Biochemist: The target is a cold-shock protein from Streptomycetaceae: MSYDNKAEGQVKWFNSEKGFGFIAQDSEPDKPLPDVFVHYSAIIVEPGKYRELVDGQRVRFLITRGQKGLQAEEVEPLSKPVQGAHHRH

The starting design is a 79-residue minibinder: PSEEVVRAGRRMARLLLRDFSDRDLEEQIRELRRYRRELERERRRASREAREQISANILFVSTFISVFEEELRRRRRRQ

Backbone model:
């Protein structure tokens, strides 16, 4: 049975060659939250897309209560990379 | 809390290293050490509340580094 604990944040960095990285959670200044580990297998992708993220990308994700918020699951990209950057990581 | 962070970090690091070559481990240790240094700098400028959260992140990253370094040493001893 899955637990719903939806969070949002920005990808701090993601190494697409090795398939992991960290997400900076959105938080209030007086209630800081830790960075959350993401493995590529947790990324929800459209058909024909690679399971990867880019630095700064907005994401929504599930944090399971049994994991204390250390690992993201069901990671959903919320925005496209800025077109002016024209690069991949 | 600290034990839980370390336990989770070990579990995740062990899953990752199964697919890593020795060169991959060396590269990832360097990248994780760079990330840890960035966290340490951020911690020095942070409020008291933020320091606790950043310290938990540093512990988690340090656990990854430790597991990767141990595995690399193990592989080199066997060769």
């Amino acid at each position: 049975m899955s637990y719903d604990n939806k969070a949002e944040g920005q990808v701090k960095w993601f190494n697409s060659e090795k398939g992991f990285g960290f997400i900076a959670q959105d938080s209030e200044p007086d209630k800081p939250l830790p960075d959350v580990f993401v493995h590529y297998s947790a990324i929800i992708v459209e058909p024909g897309k690679y399971r990867e993220l880019v630095d700064g990308q907005r994401v929504r994700f599930l944090i399971t209560r049994g994991q204390k918020g250390l690992q993201a699951e069901e990671v959903e990209p919320l925005s496209k990379p800025v077109q002016g950057a024209h690069h991949r990581h | 809390p600290s034990e839980e962070v370390v336990r989770a970090g070990r579990r995740m690091a062990r899953l990752l290293l199964r697919d890593f070559s020795d060169r991959d481990l060396e590269e990832q240790i360097r990248e994780l050490r760079r990330y840890r240094r960035e966290l340490e700098r951020e911690r020095r400028r942070a409020s008291r509340e933020a320091r606790e959260q950043i310290s938990a992140n540093i512990l988690f990253v340090s656990t990854f580094i430790s597991v990767f370094e141990e595995e690399l040493r193990r592989r080199r001893r066997r060769q």

Where do they meet?

Structural biologist: The binder's helices lie across target strands bearing Trp13, Phe20, Phe22 and Phe37, flanked by loops carrying Lys18, Pro32 to Asp35, and Leu70. Every structure and effect on binding here is a computational prediction, not a measurement. Each design is compared with the best so far, the reference.

Biochemist: Binder Ala50 rests against target Pro32. Would leucine in its place make a stronger or weaker candidate?

Structural biologist: Weaker, by prediction. Leucine still reaches only that proline, so its bulk apparently adds nothing useful.

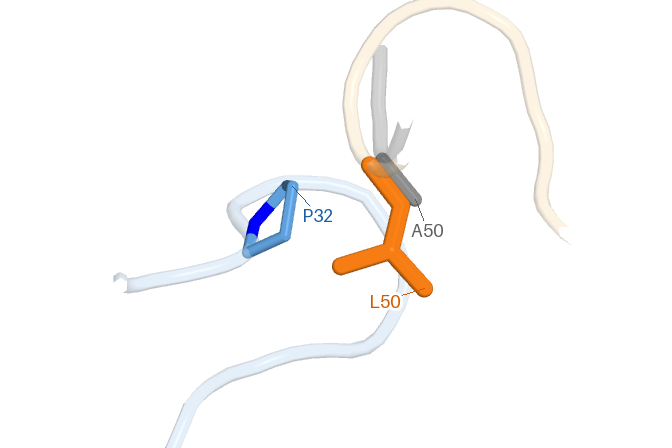
Leucine (orange) in place of binder Ala50 (gray), with target Pro32 (blue). Dashes in these pictures mark polar contacts in a single prediction; the text goes by what most predictions agree on, which may be fewer bonds.

Biochemist: Binder Gln53 touches target Pro34. Would a design with alanine there outcompete the reference?

Structural biologist: Yes, by a wide predicted margin, and it becomes the reference. Alanine meets both Leu33 and Pro34 of the target. A small nonpolar side chain probably fits this loop better than a long polar one.

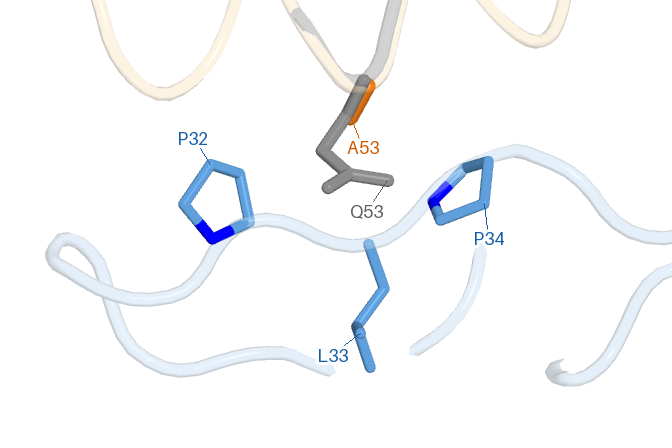
Alanine in place of binder Gln53, with target Pro32, Leu33 and Pro34.

Biochemist: Binder Phe20 contacts target Lys18, and binder Phe60 contacts target Phe22 and Phe37. Would histidine at 20 with isoleucine at 60 be preferred?

Structural biologist: No, the reference is predicted to bind better. Histidine keeps the lysine contact, while isoleucine touches target Phe22 and Leu70 but loses Phe37. Reduced aromatic packing could be the cost, though neither mutation is isolated.

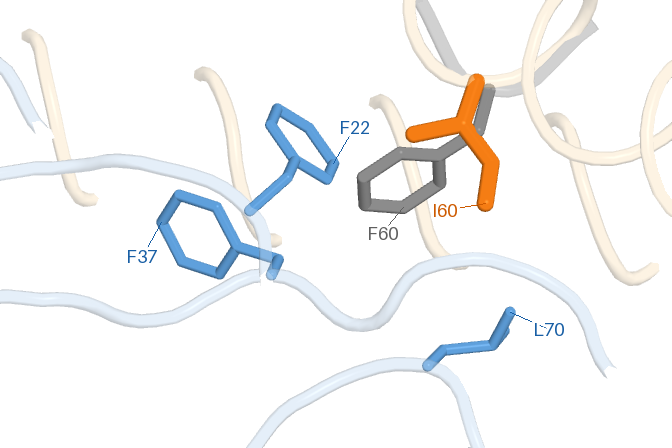
Isoleucine in place of binder Phe60, with target Phe22, Phe37 and Leu70.

Biochemist: Binder Asn57 sits against target Pro34 and Asp35, hydrogen bonding to the aspartate's backbone. With arginine there, would the complex be more or less stable?

Structural biologist: Far less stable in the prediction, with no reliable placement of the binder. Despite the nearby negative charge, arginine is probably too long to reproduce asparagine's backbone bond.

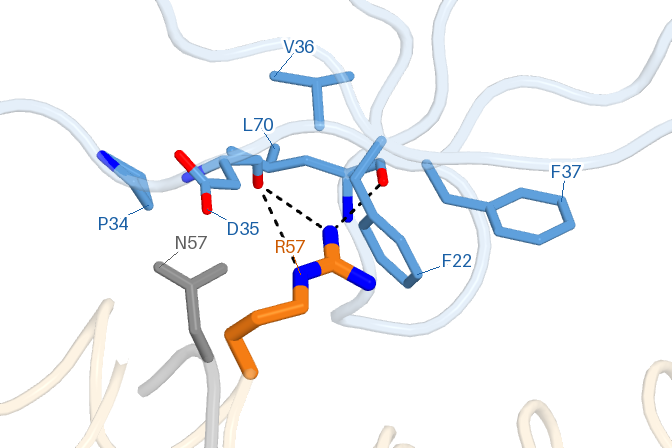
Arginine in place of binder Asn57, with target Phe22, Pro34, Asp35 and Phe37.

Biochemist: Binder Ala8 grazes target Gln67 and Leu70, and binder Phe64 meets target Phe37. Would valine at 8 with methionine at 64 make a stronger or weaker candidate?

Structural biologist: Stronger, as modelled, so both join Ala53 in the reference. Valine settles against target Leu70, methionine spans target Phe20 and Phe37, and binder Leu15 now reaches target His39. The larger valine, the flexible methionine or both may improve the hydrophobic fit.

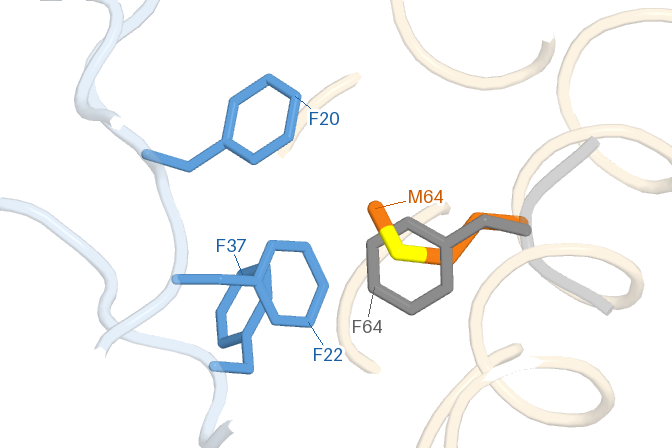
Methionine in place of binder Phe64, with target Phe20, Phe22 and Phe37.

Biochemist: Binder Phe20, in a loop, leans on target Lys18. Would a design with methionine there outcompete the reference?

Structural biologist: Plausibly not; they are predicted to be evenly matched, so the reference stays. The lysine contact persists, and binder Gln28 gains a hydrogen bond to target Asn15. Either side chain can presumably cover the lysine's hydrocarbon stem.

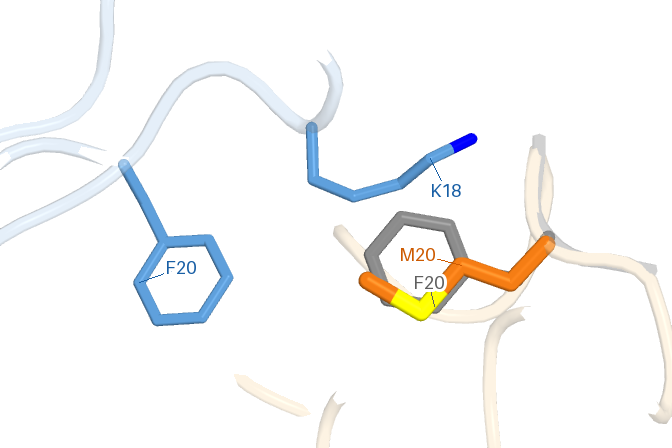
Methionine in place of binder Phe20, with target Lys18 and Phe20.

Biochemist: Binder Ala56, on the third helix, has no consistent target contact. Would methionine there be preferred?

Structural biologist: No, neither is expected to bind better. Methionine only brushes target Leu70, probably burying too little surface to matter.

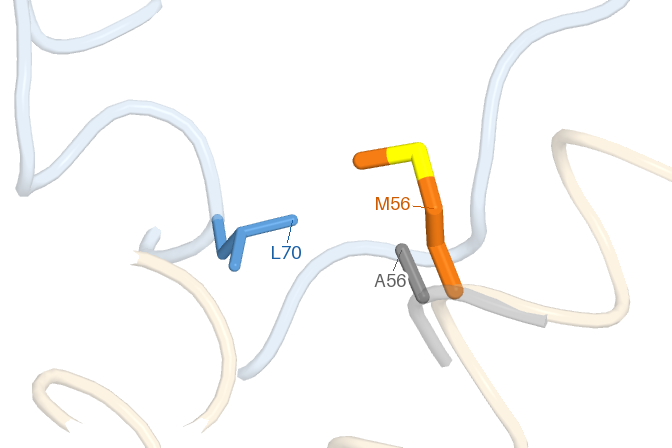
Methionine in place of binder Ala56, with target Leu70.

Biochemist: Binder Met12 lies against target Phe37 and Gln71. Would alanine in its place leave the complex more or less stable?

Structural biologist: About equally stable, by computation, and Met12 stays. Alanine keeps target Phe37 and loses Gln71, suggesting that methionine's extra reach contributes little.

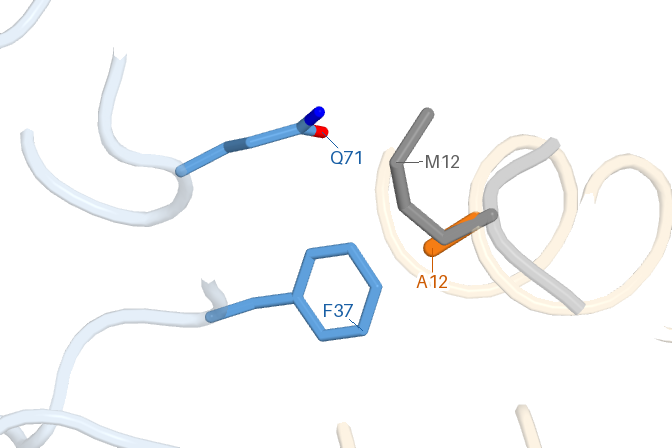
Alanine in place of binder Met12, with target Phe37 and Gln71.

Biochemist: Binder Leu15 touches target His39, and binder Leu32 touches target Trp13 and Phe20. Would tyrosine in place of both make a stronger or weaker candidate?

Structural biologist: Much weaker, the prediction says, with no dependable binding arrangement. Rigid rings with polar tips may not fit where the leucines do, but either mutation could be responsible.

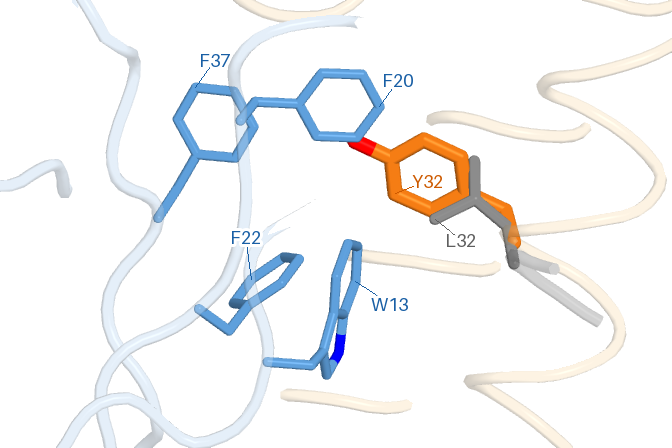
Tyrosine in place of binder Leu32, with target Trp13, Phe20, Phe22 and Phe37.

Biochemist: Binder Met64 bridges target Phe20 and Phe37. Would a design with glutamine there outcompete the reference?

Structural biologist: No, it is predicted to lose heavily, and its position on the target becomes uncertain. Glutamine is roughly methionine's size, so burying a polar amide against those rings is the likely problem.

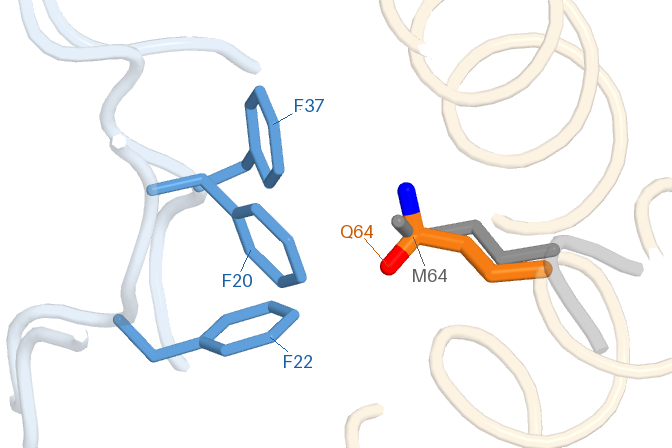
Glutamine in place of binder Met64, with target Phe20, Phe22 and Phe37.

Biochemist: Binder Met12 meets target Phe37 and Gln71, while binder Leu16 covers target Phe20 and Phe37. Would leucine at 12 with lysine at 16 be preferred?

Structural biologist: No, the reference is predicted to bind far better, and the new contacts cannot be trusted. Since position 12 tolerates alanine, I suspect burial of lysine's charge, though the pair cannot establish that.

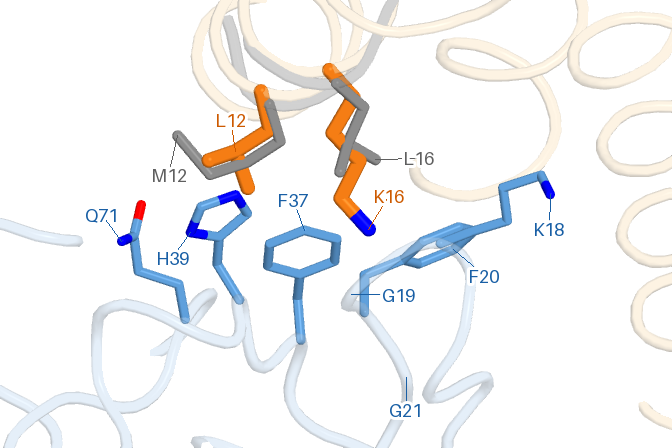
Leucine and lysine in place of binder Met12 and Leu16, overlaid on the reference pose, with target Phe20, Phe37 and Gln71.

Biochemist: Binder Gln28 contacts target Lys18 and Phe20, and binder Leu32 contacts target Trp13 and Phe20. With histidine at 28 and tyrosine at 32, would the complex be more or less stable?

Structural biologist: Much less stable, as computed, with no clear docking. Both designs containing Tyr32 fare badly, which hints at crowding near target Trp13, but each carries another mutation.

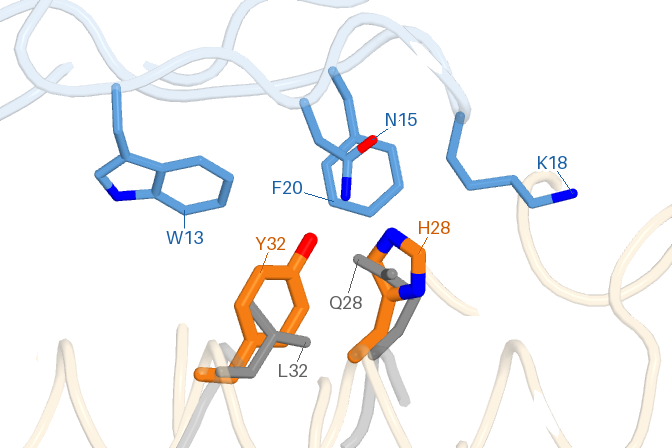
Histidine and tyrosine in place of binder Gln28 and Leu32, with target Trp13, Asn15, Lys18 and Phe20.

Biochemist: Binder Tyr35 nestles against target Lys12, Trp13 and Phe22 and hydrogen bonds to target Asp35. Binder Leu39 skims that lysine and aspartate. Would arginine at 35 with alanine at 39 make a stronger or weaker candidate?

Structural biologist: Far weaker, by prediction, and no convincing complex emerges. Losing tyrosine's ring and hydroxyl is a plausible cause, although trimming the leucine may contribute.

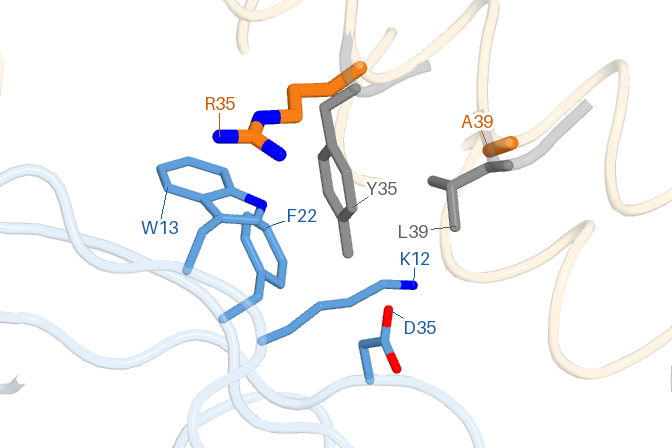
Arginine and alanine in place of binder Tyr35 and Leu39, with target Lys12, Trp13, Phe22 and Asp35.

Biochemist: Binder Glu4 just reaches target Lys68 and Leu70. Would a design with tyrosine there outcompete the reference?

Structural biologist: Probably not; the predictions are about level. Tyrosine lies against target Gln67 and Leu70, and binder Val61 picks up target Phe22, but binder Asn57 loses target Pro34. These changes may cancel out.

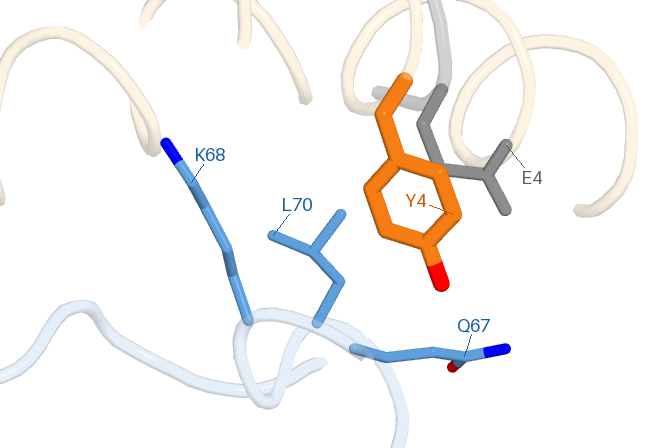
Tyrosine in place of binder Glu4, with target Gln67, Lys68 and Leu70.

Biochemist: Would aspartate in place of binder Glu4, with its light touch on that same loop, be preferred?

Structural biologist: No, predicted binding is about the same, so Glu4 stays. Aspartate grazes target Gly66 and Leu70, as might be expected of a tolerant edge position.

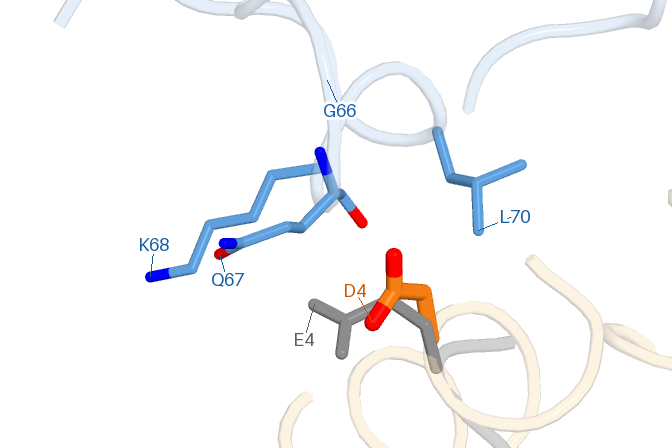
Aspartate in place of binder Glu4, with target Gly66, Gln67, Lys68 and Leu70.

Biochemist: With histidine in place of binder Met64, which rests on target Phe20 and Phe37, would the complex be more or less stable?

Structural biologist: Far less stable, as modelled, with no well-defined pose. Phenylalanine is accommodated here in earlier designs, so histidine's polarity seems a likelier cause than its having a ring.

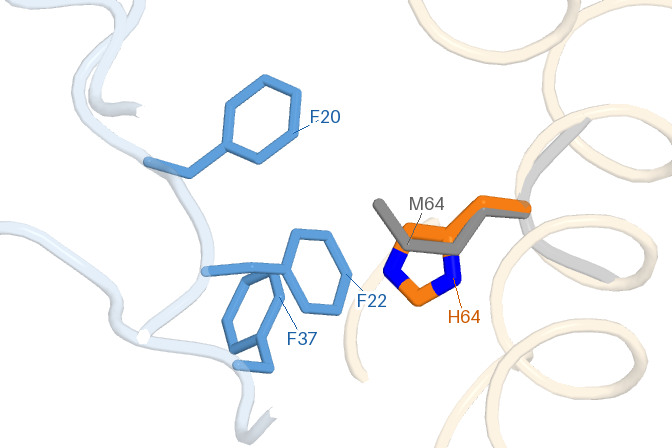
Histidine in place of binder Met64, overlaid on the reference pose, with target Phe20, Phe22 and Phe37.

Biochemist: Which design is best overall?

Structural biologist: The one carrying Val8, Ala53 and Met64, which has a confidently modelled interface and is predicted to bind far better than the start: PSEEVVRVGRRMARLLLRDFSDRDLEEQIRELRRYRRELERERRRASREAREAISANILFVSTMISVFEEELRRRRRRQ

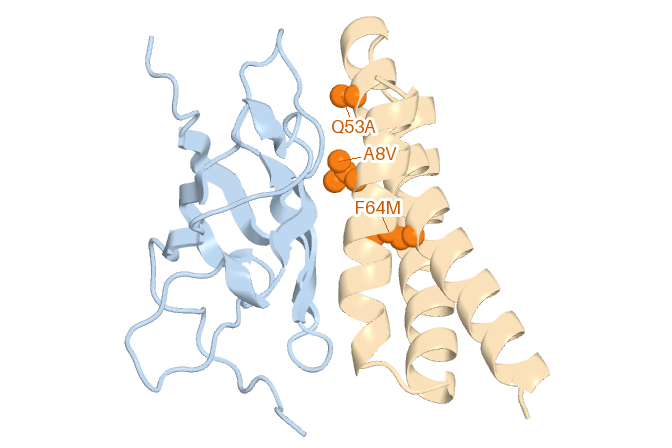
The final complex, with the target pale blue, the binder pale orange and the mutated side chains as orange spheres.

Biochemist: What does this target want from a binder?

Structural biologist: The predictions favor nonpolar cover for its aromatic face, supplied by binder Leu16, Leu32, Phe60 and Met64, with Tyr35 adding a ring and a hydrogen bond. Of these, only position 64 is changed alone; the others rest on contacts and paired mutations. Beside the target's Pro32 to Asp35 loop, they favor compact binder residues: alanine at 50 and 53, and asparagine at 57 for its backbone bond. Binder Val8 may help against target Leu70, while binder positions 4, 12, 20 and 56 allow some variation. Avoid polar side chains at 64, longer ones at 50, 53 and 57, and, less certainly, positive charge at 16 or 35 and tyrosine at 32.